Elongin-B asks a binder to satisfy two kinds of chemistry within a small area. The site includes a β-strand whose backbone needs precisely placed hydrogen-bond partners, while among that strand's side chains an oily phenylalanine ring lies close to a charged aspartate. A neighbouring helix and proline-rich loops add further nonpolar surface. The binder must cover the nonpolar parts without leaving polar groups buried and unpaired.

The target sequence is: MDVFLMIRRHKTTIFTDAKESSTVFELKRIVEGILKRPPDEQRLYKDDQLLDDGKTLGECGFTSQTARPQAPATVGLAFRADDAFEALRIEPFSSPPELPDVMKPQDSGSSANEQAVQ

The starting binder, a nanobody, is: EVQLVESGGGLVKPGGSLRLSCAASGFTFSTYGMAWFRQAPGKEREFVSAITPRGINLYARSVKGRFTISRDNAKNSLYLQMNSLRAEDTAVYYCAASSRPTAGAMLMDFDYWGQGTLVTVSS

Backbone model:
């Protein structure tokens, strides 16, 4: 059974699918491949609850009925800085993001702006 | 050089359909997450739809059930099939690519943008 997740830290959002039977540790491996931080420097959360590496996503409450493509479930992410983990902090989605306005025609055709998935 | 070129925009009546295309070049298309955004006059740009390198689709609530995103990795092309169009769908539609490649997940941070294609839904 597939679950669909938004892994979020500060202004960063990763969208991924995973198996309900996958472990929290395996989800940390996905984060490592993208953000280049090893699992032992990561903490994953459901709401305010720290998730245990050995638990499955299903055991943590992420199910195919509640973590759907149209309404992905949020997984909080915090990194370790030196000897301590930072507090969990997820920036609210605001419209637009902090990136420049893309409505201006660009001479070089470059401009970056993003909005949260709803 | 990364290039994203949208096409397929035009004038259509309410309830009609359009198919947008985005031709991509300058990167290994199959390893990037891709998205459609739109911006109506006087409004902020909004997310429409995204597709991961593995082909998993996301949709904004306002277009779910009416729009279908797809990709053809062999043709380096992204598509948006828009059905049951409404006046509020009138906007410039932009193709966008994730800031970096990923194995199957998608970073929701987009550095690469096309110039846009105008869709007008009007009687």
């Amino acid at each position: 059974m597939d679950v669909f997740l938004m892994i979020r830290r500060h202004k960063t959002t990763i969208f991924t699918d995973a198996k309900e039977s996958s472990t929290v540790f395996e989800l940390k491996r996905i984060v490592e491949g993208i953000l280049k931080r090893p699992p032992d420097e990561q903490r994953l959360y459901k709401d305010d609850q720290l998730l245990d590496d050995g638990k499955t996503l299903g055991e943590c409450g992420f199910t195919s009925q509640t973590a759907r493509p149209q309404a992905p479930a949020t997984v909080g992410l915090a990194f370790r800085a030196d000897d301590a983990f930072e507090a969990l902090r997820i920036e609210p989605f605001s419209s637009p993001p902090e990136l420049p306005d893309v409505m201006k025609p660009q001479d070089s055709g470059s401009s970056a702006n993003e909005q949260a998935v709803q | 050089e990364v290039q994203l070129v949208e096409s397929g925009g035009g004038l259509v009546k309410p309830g009609g359909s359009l198919r947008l295309s985005c031709a991509a070049s300058g990167f290994t298309f199959s390893t990037y997450g891709m998205a459609w955004f739109r911006q109506a006059p006087g409004k902020e740009r909004e997310f429409v739809s995204a597709i991961t390198p593995r082909g998993i689709n996301l949709y904004a609530r306002s277009v779910k059930g009416r729009f279908t995103i797809s990709r053809d990795n062999a043709k380096n092309s992204l598509y948006l099939q828009m059905n049951s169009l409404r006046a509020e769908d009138t906007a410039v539609y932009y193709c966008a690519a994730s800031s970096r490649p990923t194995a199957g997940a998608m970073l929701m941070d987009f550095d690469y943008w096309g110039q846009g294609t105008l869709v007008t839904v009007s009687s």

Residues are numbered sequentially along each chain, not by an antibody convention. All structures and effects on binding described here are computed, and none has been checked by experiment.

In the starting model, the binder's second antigen-binding loop, CDR2, gathers around target Phe15 and forms a salt bridge to target Asp17. The third loop, CDR3, pairs with the strand's backbone and reaches the helix at target Ile34. Each mutant is compared with its parent, the best design so far, and replacements are carried forward only when the mutant outranks it.

With isoleucine in place of Met106 and glutamate in place of Asp109, both in CDR3, the first mutant scores below the parent. Met106 makes a backbone hydrogen bond with target Phe15, whereas Asp109 has no consistent partner. The mutant cannot be placed reliably on the target, so its contacts offer no explanation and neither replacement can be singled out.

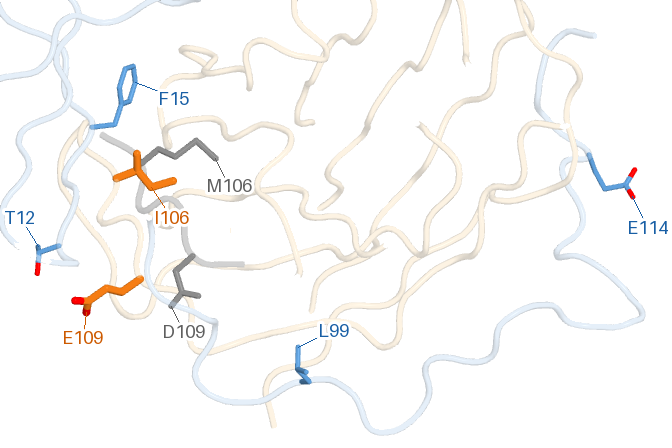
Isoleucine in place of Met106 and glutamate in place of Asp109, with old side chains in gray, new ones in orange and target residues, including Thr12 and Phe15, in blue. Throughout, dashed lines are the polar contacts of just the one model drawn; a bond that most other predictions lack is treated as absent in the text.

Serine in place of Ile56, in CDR2, gives a better predicted binder. Isoleucine lies against target Phe4, Phe15 and Asp17, offering only hydrocarbon to the aspartate. Serine still touches both rings and hydrogen-bonds to Asp17, so either its polarity or its smaller size may help. The binder also shifts, bringing its Met106 against target Phe15 and its Leu107 against target Ile34. This mutant becomes the parent.

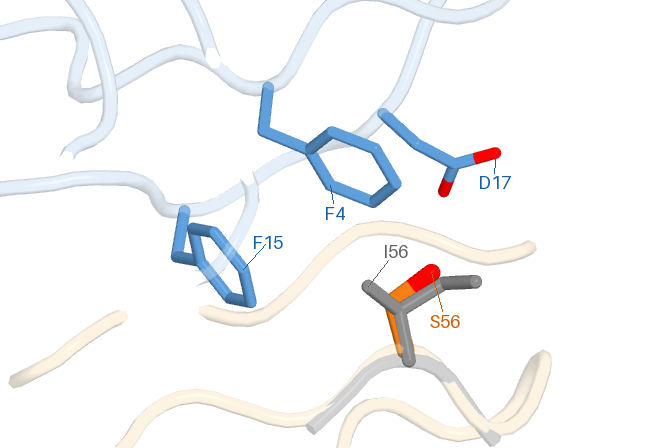
Serine in place of Ile56 beside target Phe4, Phe15 and Asp17, with the earlier binder overlaid on the mutant's pose.

With threonine in place of Met108, the binder is predicted to bind far worse. This CDR3 methionine pairs its backbone with target Thr13 and rests against both that residue and target Phe15. No dependable pose emerges for the mutant, but a short, β-branched threonine probably cannot cover the surface that a long, flexible methionine reaches.

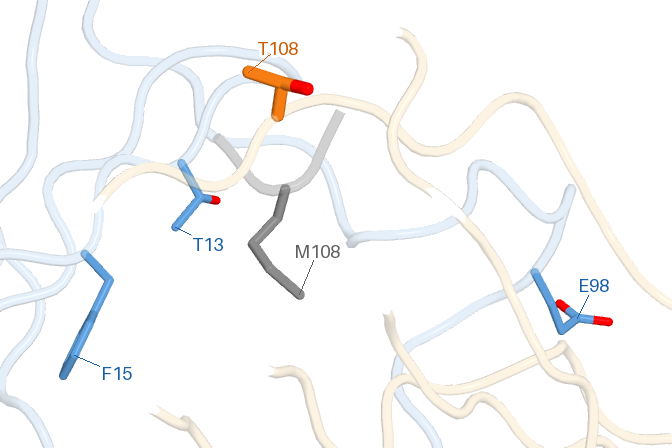
Threonine in place of Met108, with target Thr13, Phe15 and Glu98.

Histidine in place of Gly104, together with asparagine in place of Met108, also scores far below the parent. Gly104, in CDR3, only grazes target Asp17, and the mutant's own contacts are uncertain. Losing methionine's nonpolar cover of the strand would fit the threonine result, although the added bulk of histidine may contribute.

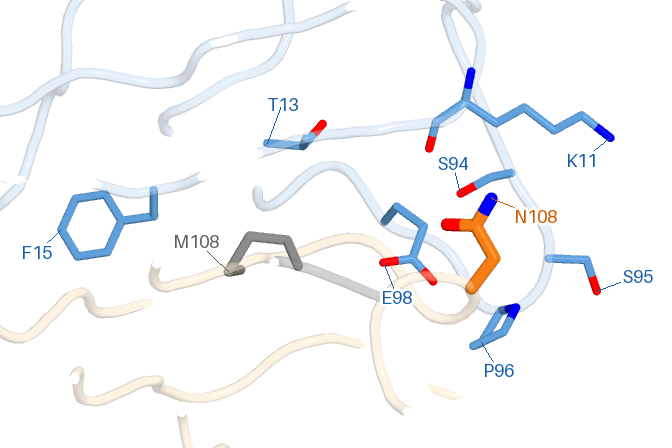
Asparagine in place of Met108, overlaid on the parent's pose, with target residues including Thr13, Phe15 and Pro96.

Asparagine in place of Met106, on its own, makes a far poorer predicted binder. In this parent, Met106 meets target Phe15 through both packing and a backbone hydrogen bond. The mutant has no trustworthy placement. Since asparagine has the same backbone groups, the likely difficulty is its short, polar side chain, which may suit the aromatic ring poorly or alter the loop's shape.

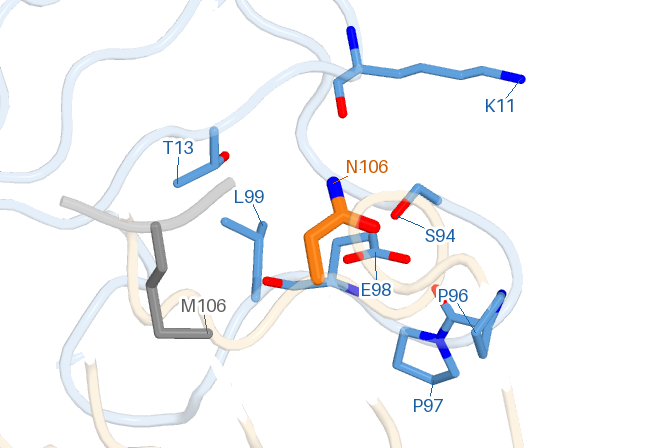
Asparagine in place of Met106, overlaid on the parent's pose, with target residues including Lys11, Thr13 and Pro96.

A mutant with leucine in place of Arg54 in CDR2 and valine in place of Ala105 in CDR3 scores far below the parent. Leucine cannot reproduce the salt bridge from Arg54 to target Asp17, and valine may crowd the spot where alanine meets target Thr16. Either could account for the result, and the model is too uncertain to distinguish them.

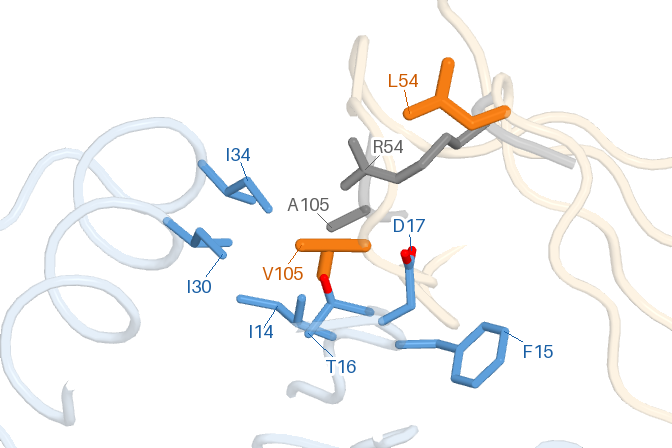
Leucine in place of Arg54 and valine in place of Ala105, overlaid on the parent's pose near target Thr16, Asp17 and Ile34.

Isoleucine in place of Arg54, combined with serine in place of Leu107, is likewise predicted to bind far worse. The charge that pairs with target Asp17 is again removed, and CDR3 gives up the leucine that lies against target Ile34. A small hydroxyl-bearing residue seems a poor partner for that nonpolar patch, but no reliable pose is found and the two effects cannot be separated.

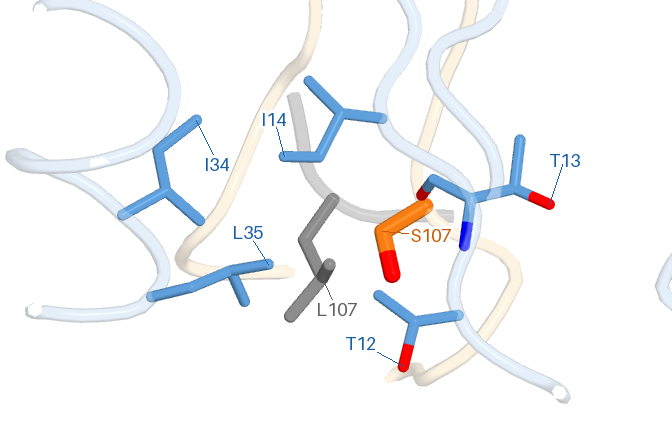
Serine in place of Leu107, overlaid on the parent's pose, with target residues including Ile14, Ile34 and Leu35.

Methionine in place of Arg100 and leucine in place of Met106 produce a far poorer predicted binder. In the parent's CDR3, Arg100 brushes target Ile34 and Leu35, while Met106 sits on target Phe15. Leucine preserves nonpolar character, so its branched shape or the loss of arginine may be responsible. With the mutant's placement unresolved, the cause remains open.

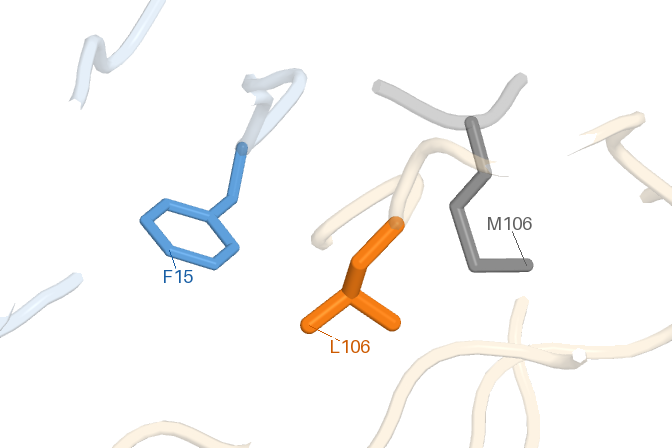
Leucine in place of Met106, with target Phe15.

With alanine in place of both Ser56 and Leu58, the modelled interface improves. Ala56 gives up the hydrogen bond to target Asp17 but touches that residue and target Phe4 and Phe15. Leu58 reaches target Met6, Phe15 and Pro72, of which Ala58 keeps only Phe15. The binder shifts, and its Tyr59 gains a backbone hydrogen bond with target Pro69. Smaller side chains may let CDR2 settle where its main chain can pair with the target, outweighing the contacts surrendered. Both alanines pass into the new parent.

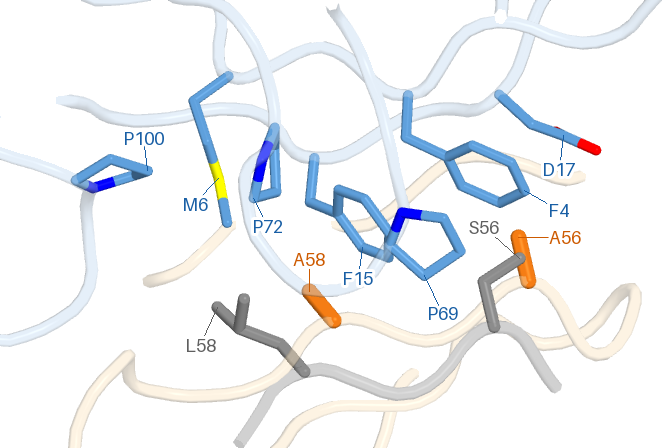
Alanine in place of Ser56 and Leu58, with target residues including Phe4, Met6, Phe15, Asp17, Pro69 and Pro72.

Isoleucine in place of Thr102, in CDR3, makes the modelled interface deteriorate sharply. Both side chains lie against target Ile34, but the binder as a whole moves. Its framework Phe47 gains target Phe93, while its Ala56 leaves target Asp17, its Lys64 leaves target Gln70, and its Tyr59 loses the bond to target Pro69. The larger side chain seems to be accommodated at the expense of distant contacts.

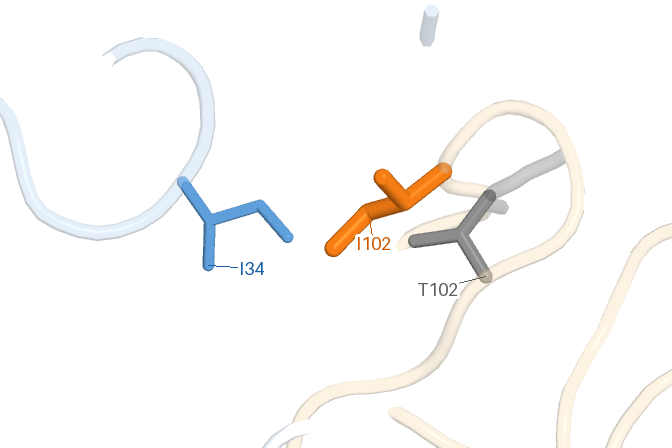
Isoleucine in place of Thr102 beside target Ile34, with the earlier binder overlaid on the mutant's pose.

Alanine in place of Pro101, with arginine in place of Gly104, gives a far better predicted binder. Neither CDR3 position has a persistent contact in the parent. Ala101 only skims target Ile34, but Arg104 forms a salt bridge with target Asp17, hydrogen-bonds to that residue's backbone, bonds through its own backbone to target Thr16 and lies against target Ile30.

As the pose adjusts, binder Phe47, Tyr59 and Ala105 gain packing against target Phe93, Pro69 and Ile34, respectively, while binder Ala56 and Thr102 lose target Phe4 and Ile34. Arginine's contacts are conspicuous, but replacing a proline and a glycine also changes which shapes a loop can adopt, so the gain belongs to the pair. Both are carried forward.

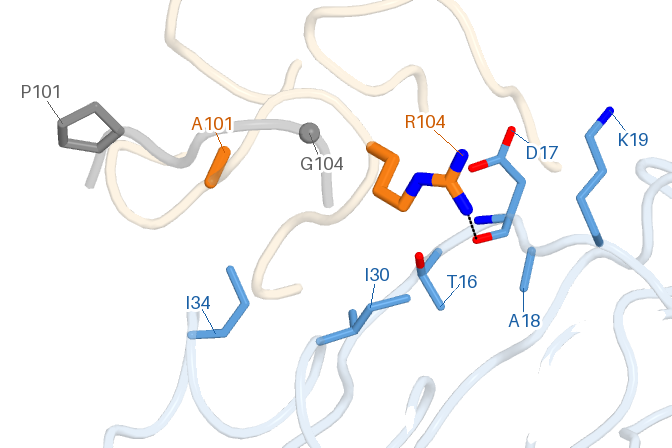
Alanine in place of Pro101 and arginine in place of Gly104 near target Thr16, Asp17, Ile30 and Ile34, with the earlier binder overlaid on the mutant's pose.

Tryptophan in place of Tyr59 and methionine in place of Ala105 score far below this new parent. Met105 adds target Ile14 and Ile30 to alanine's contacts, but Trp59 loses target Pro69 and keeps only Gln70. In the shifted pose, binder Arg104 gains a salt bridge to target Asp2 yet loses its backbone bond to target Thr16, and framework Phe37 leaves target Pro96. Extra side-chain contact apparently fails to repay the disturbed backbone bonds.

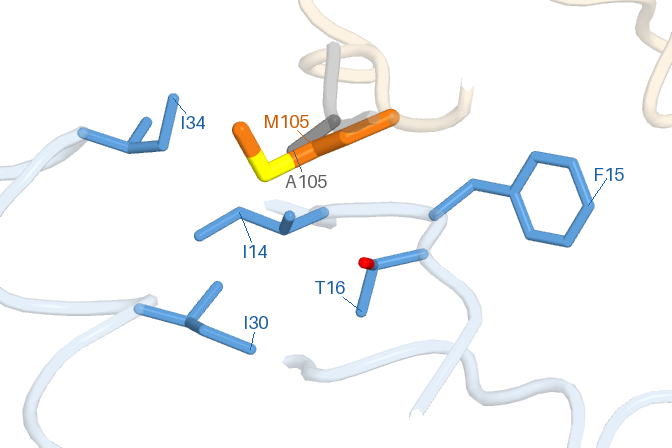
Methionine in place of Ala105, with target Ile14, Phe15, Thr16, Ile30 and Ile34.

With valine in place of Asp109 and threonine in place of Phe110, the binder is predicted to bind far worse. Neither original CDR3 residue holds a regular contact with the target. Val109 comes just within reach of target Lys11 and Thr13, and Thr110 remains unengaged, so local contacts do not explain the drop. Elsewhere, binder Phe37 loses target Pro96 and binder Arg104 loses target Ile30, suggesting that one or both original residues support the loop's shape.

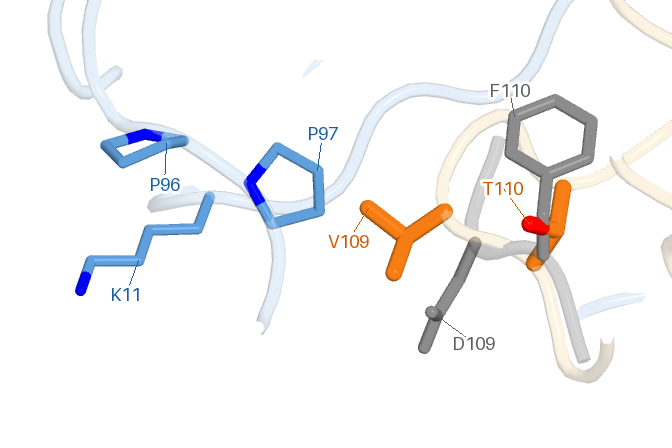
Valine in place of Asp109 and threonine in place of Phe110, with target Lys11, Pro96 and Pro97.

Threonine in place of Asn57, in CDR2, and isoleucine in place of Met106 leave predicted binding about the same. Either residue at binder position 57 lightly touches target Phe4, Phe15 and Pro69. Ile106 loses the packing against target Phe15 but keeps the backbone bond, and binder Lys64 approaches the similarly charged target Arg68. Methionine is thus replaceable in this setting, and the earlier decline with Ile106 may reflect the accompanying glutamate or the different parent. The parent is retained.

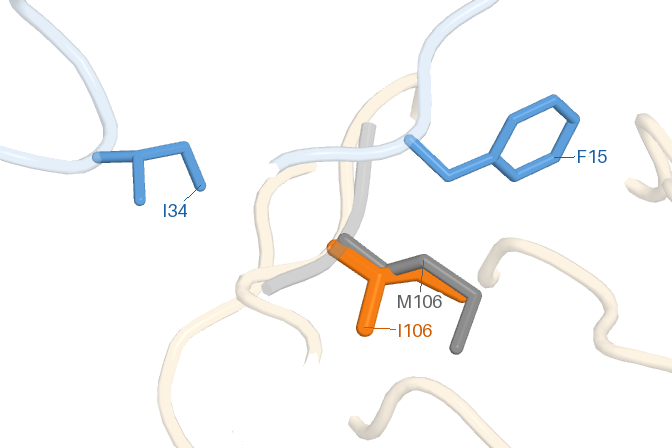
Isoleucine in place of Met106, with target Phe15 and Ile34.

Serine in place of Arg104 also scores about level with the parent, which again stands. The pose shifts and the contacts with target Asp17 and Ile30 disappear, leaving the backbone hydrogen bond to target Thr16. Arginine's salt bridge is therefore dispensable here. The large earlier gain may owe more to loop conformation, through the removal of glycine, proline or both.

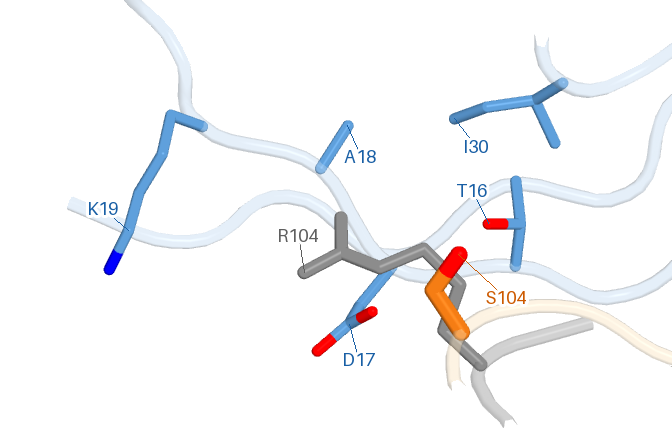
Serine in place of Arg104, with target residues including Thr16, Asp17 and Ile30.

With asparagine in place of Tyr59 and tryptophan in place of Arg104, the modelled interface deteriorates greatly. Trp104 lacks the salt bridge and the contact with target Ile30, although its backbone bonds to target Thr16 and Asp17. Asn59 scarcely reaches target Pro69 and Gln70, losing tyrosine's packing and backbone bond, and the shifted binder's Ala105 leaves target Ile34. The loosened hold on target Pro69 echoes the Trp59 mutant, but the bulky indole at 104 may share the blame.

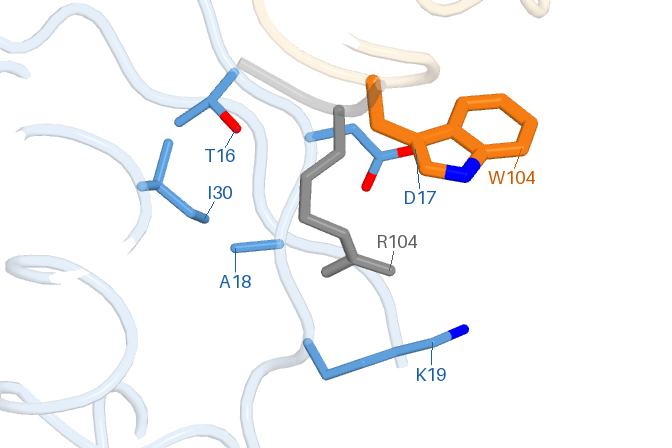
Tryptophan in place of Arg104, with target residues including Thr16, Asp17 and Ile30.

Asparagine in place of Arg104 and tyrosine in place of Phe110 make a far poorer predicted binder. The mutant cannot be positioned with confidence, so the fate of the bond to target Thr16 is unknown. Because serine is tolerated at 104, and the other mutant that replaces Phe110 also fares badly, suspicion falls on position 110 despite its lack of target contacts. An effect of asparagine is not excluded.

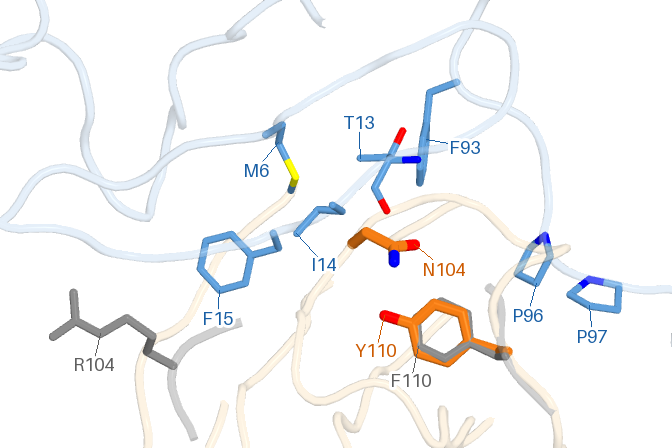
Asparagine in place of Arg104 and tyrosine in place of Phe110, overlaid on the parent's pose, with target residues including Thr13, Phe15, Phe93 and Pro96.

The best design of the series has alanine in place of Ile56, Leu58 and Pro101, and arginine in place of Gly104. It is predicted to bind far better than the starting nanobody, and its interface is modelled with confidence.

Its sequence is: EVQLVESGGGLVKPGGSLRLSCAASGFTFSTYGMAWFRQAPGKEREFVSAITPRGANAYARSVKGRFTISRDNAKNSLYLQMNSLRAEDTAVYYCAASSRATARAMLMDFDYWGQGTLVTVSS

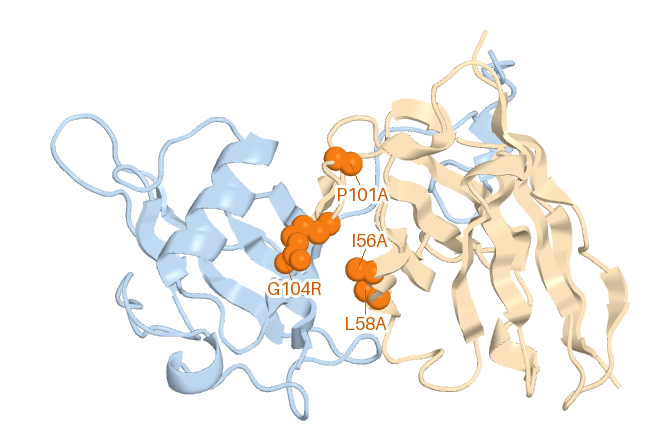
The whole final complex, with the target in pale blue, the binder in pale orange and the side chains that differ from the start as orange spheres.

The predictions favor a binder that meets this target with its main chain as well as its side chains. The backbones of binder residues 104, 106 and 108 bond to target Thr16, Phe15 and Thr13, and that of binder Tyr59 bonds to target Pro69. Along CDR3, the models prefer methionine at 108 and accept methionine or, in the improved setting, isoleucine at 106. Arginine or serine serves at 104 alongside Ala101. Binder Ala105 and Leu107 cover target Ile34, while small residues at 56 and 58 fit around target Phe15. Framework Phe37, Arg45 and Phe47 extend the interface over the target loop from Phe93 to Leu99.

The predictions disfavor short polar side chains at binder positions 106 and 108, and isoleucine at 102. On the less direct evidence of double mutants, they also favor leaving binder Arg54, Tyr59, Ala105, Leu107 and Phe110 alone. Added bulk is best avoided wherever it buys a side-chain contact at the cost of the backbone hydrogen bonds.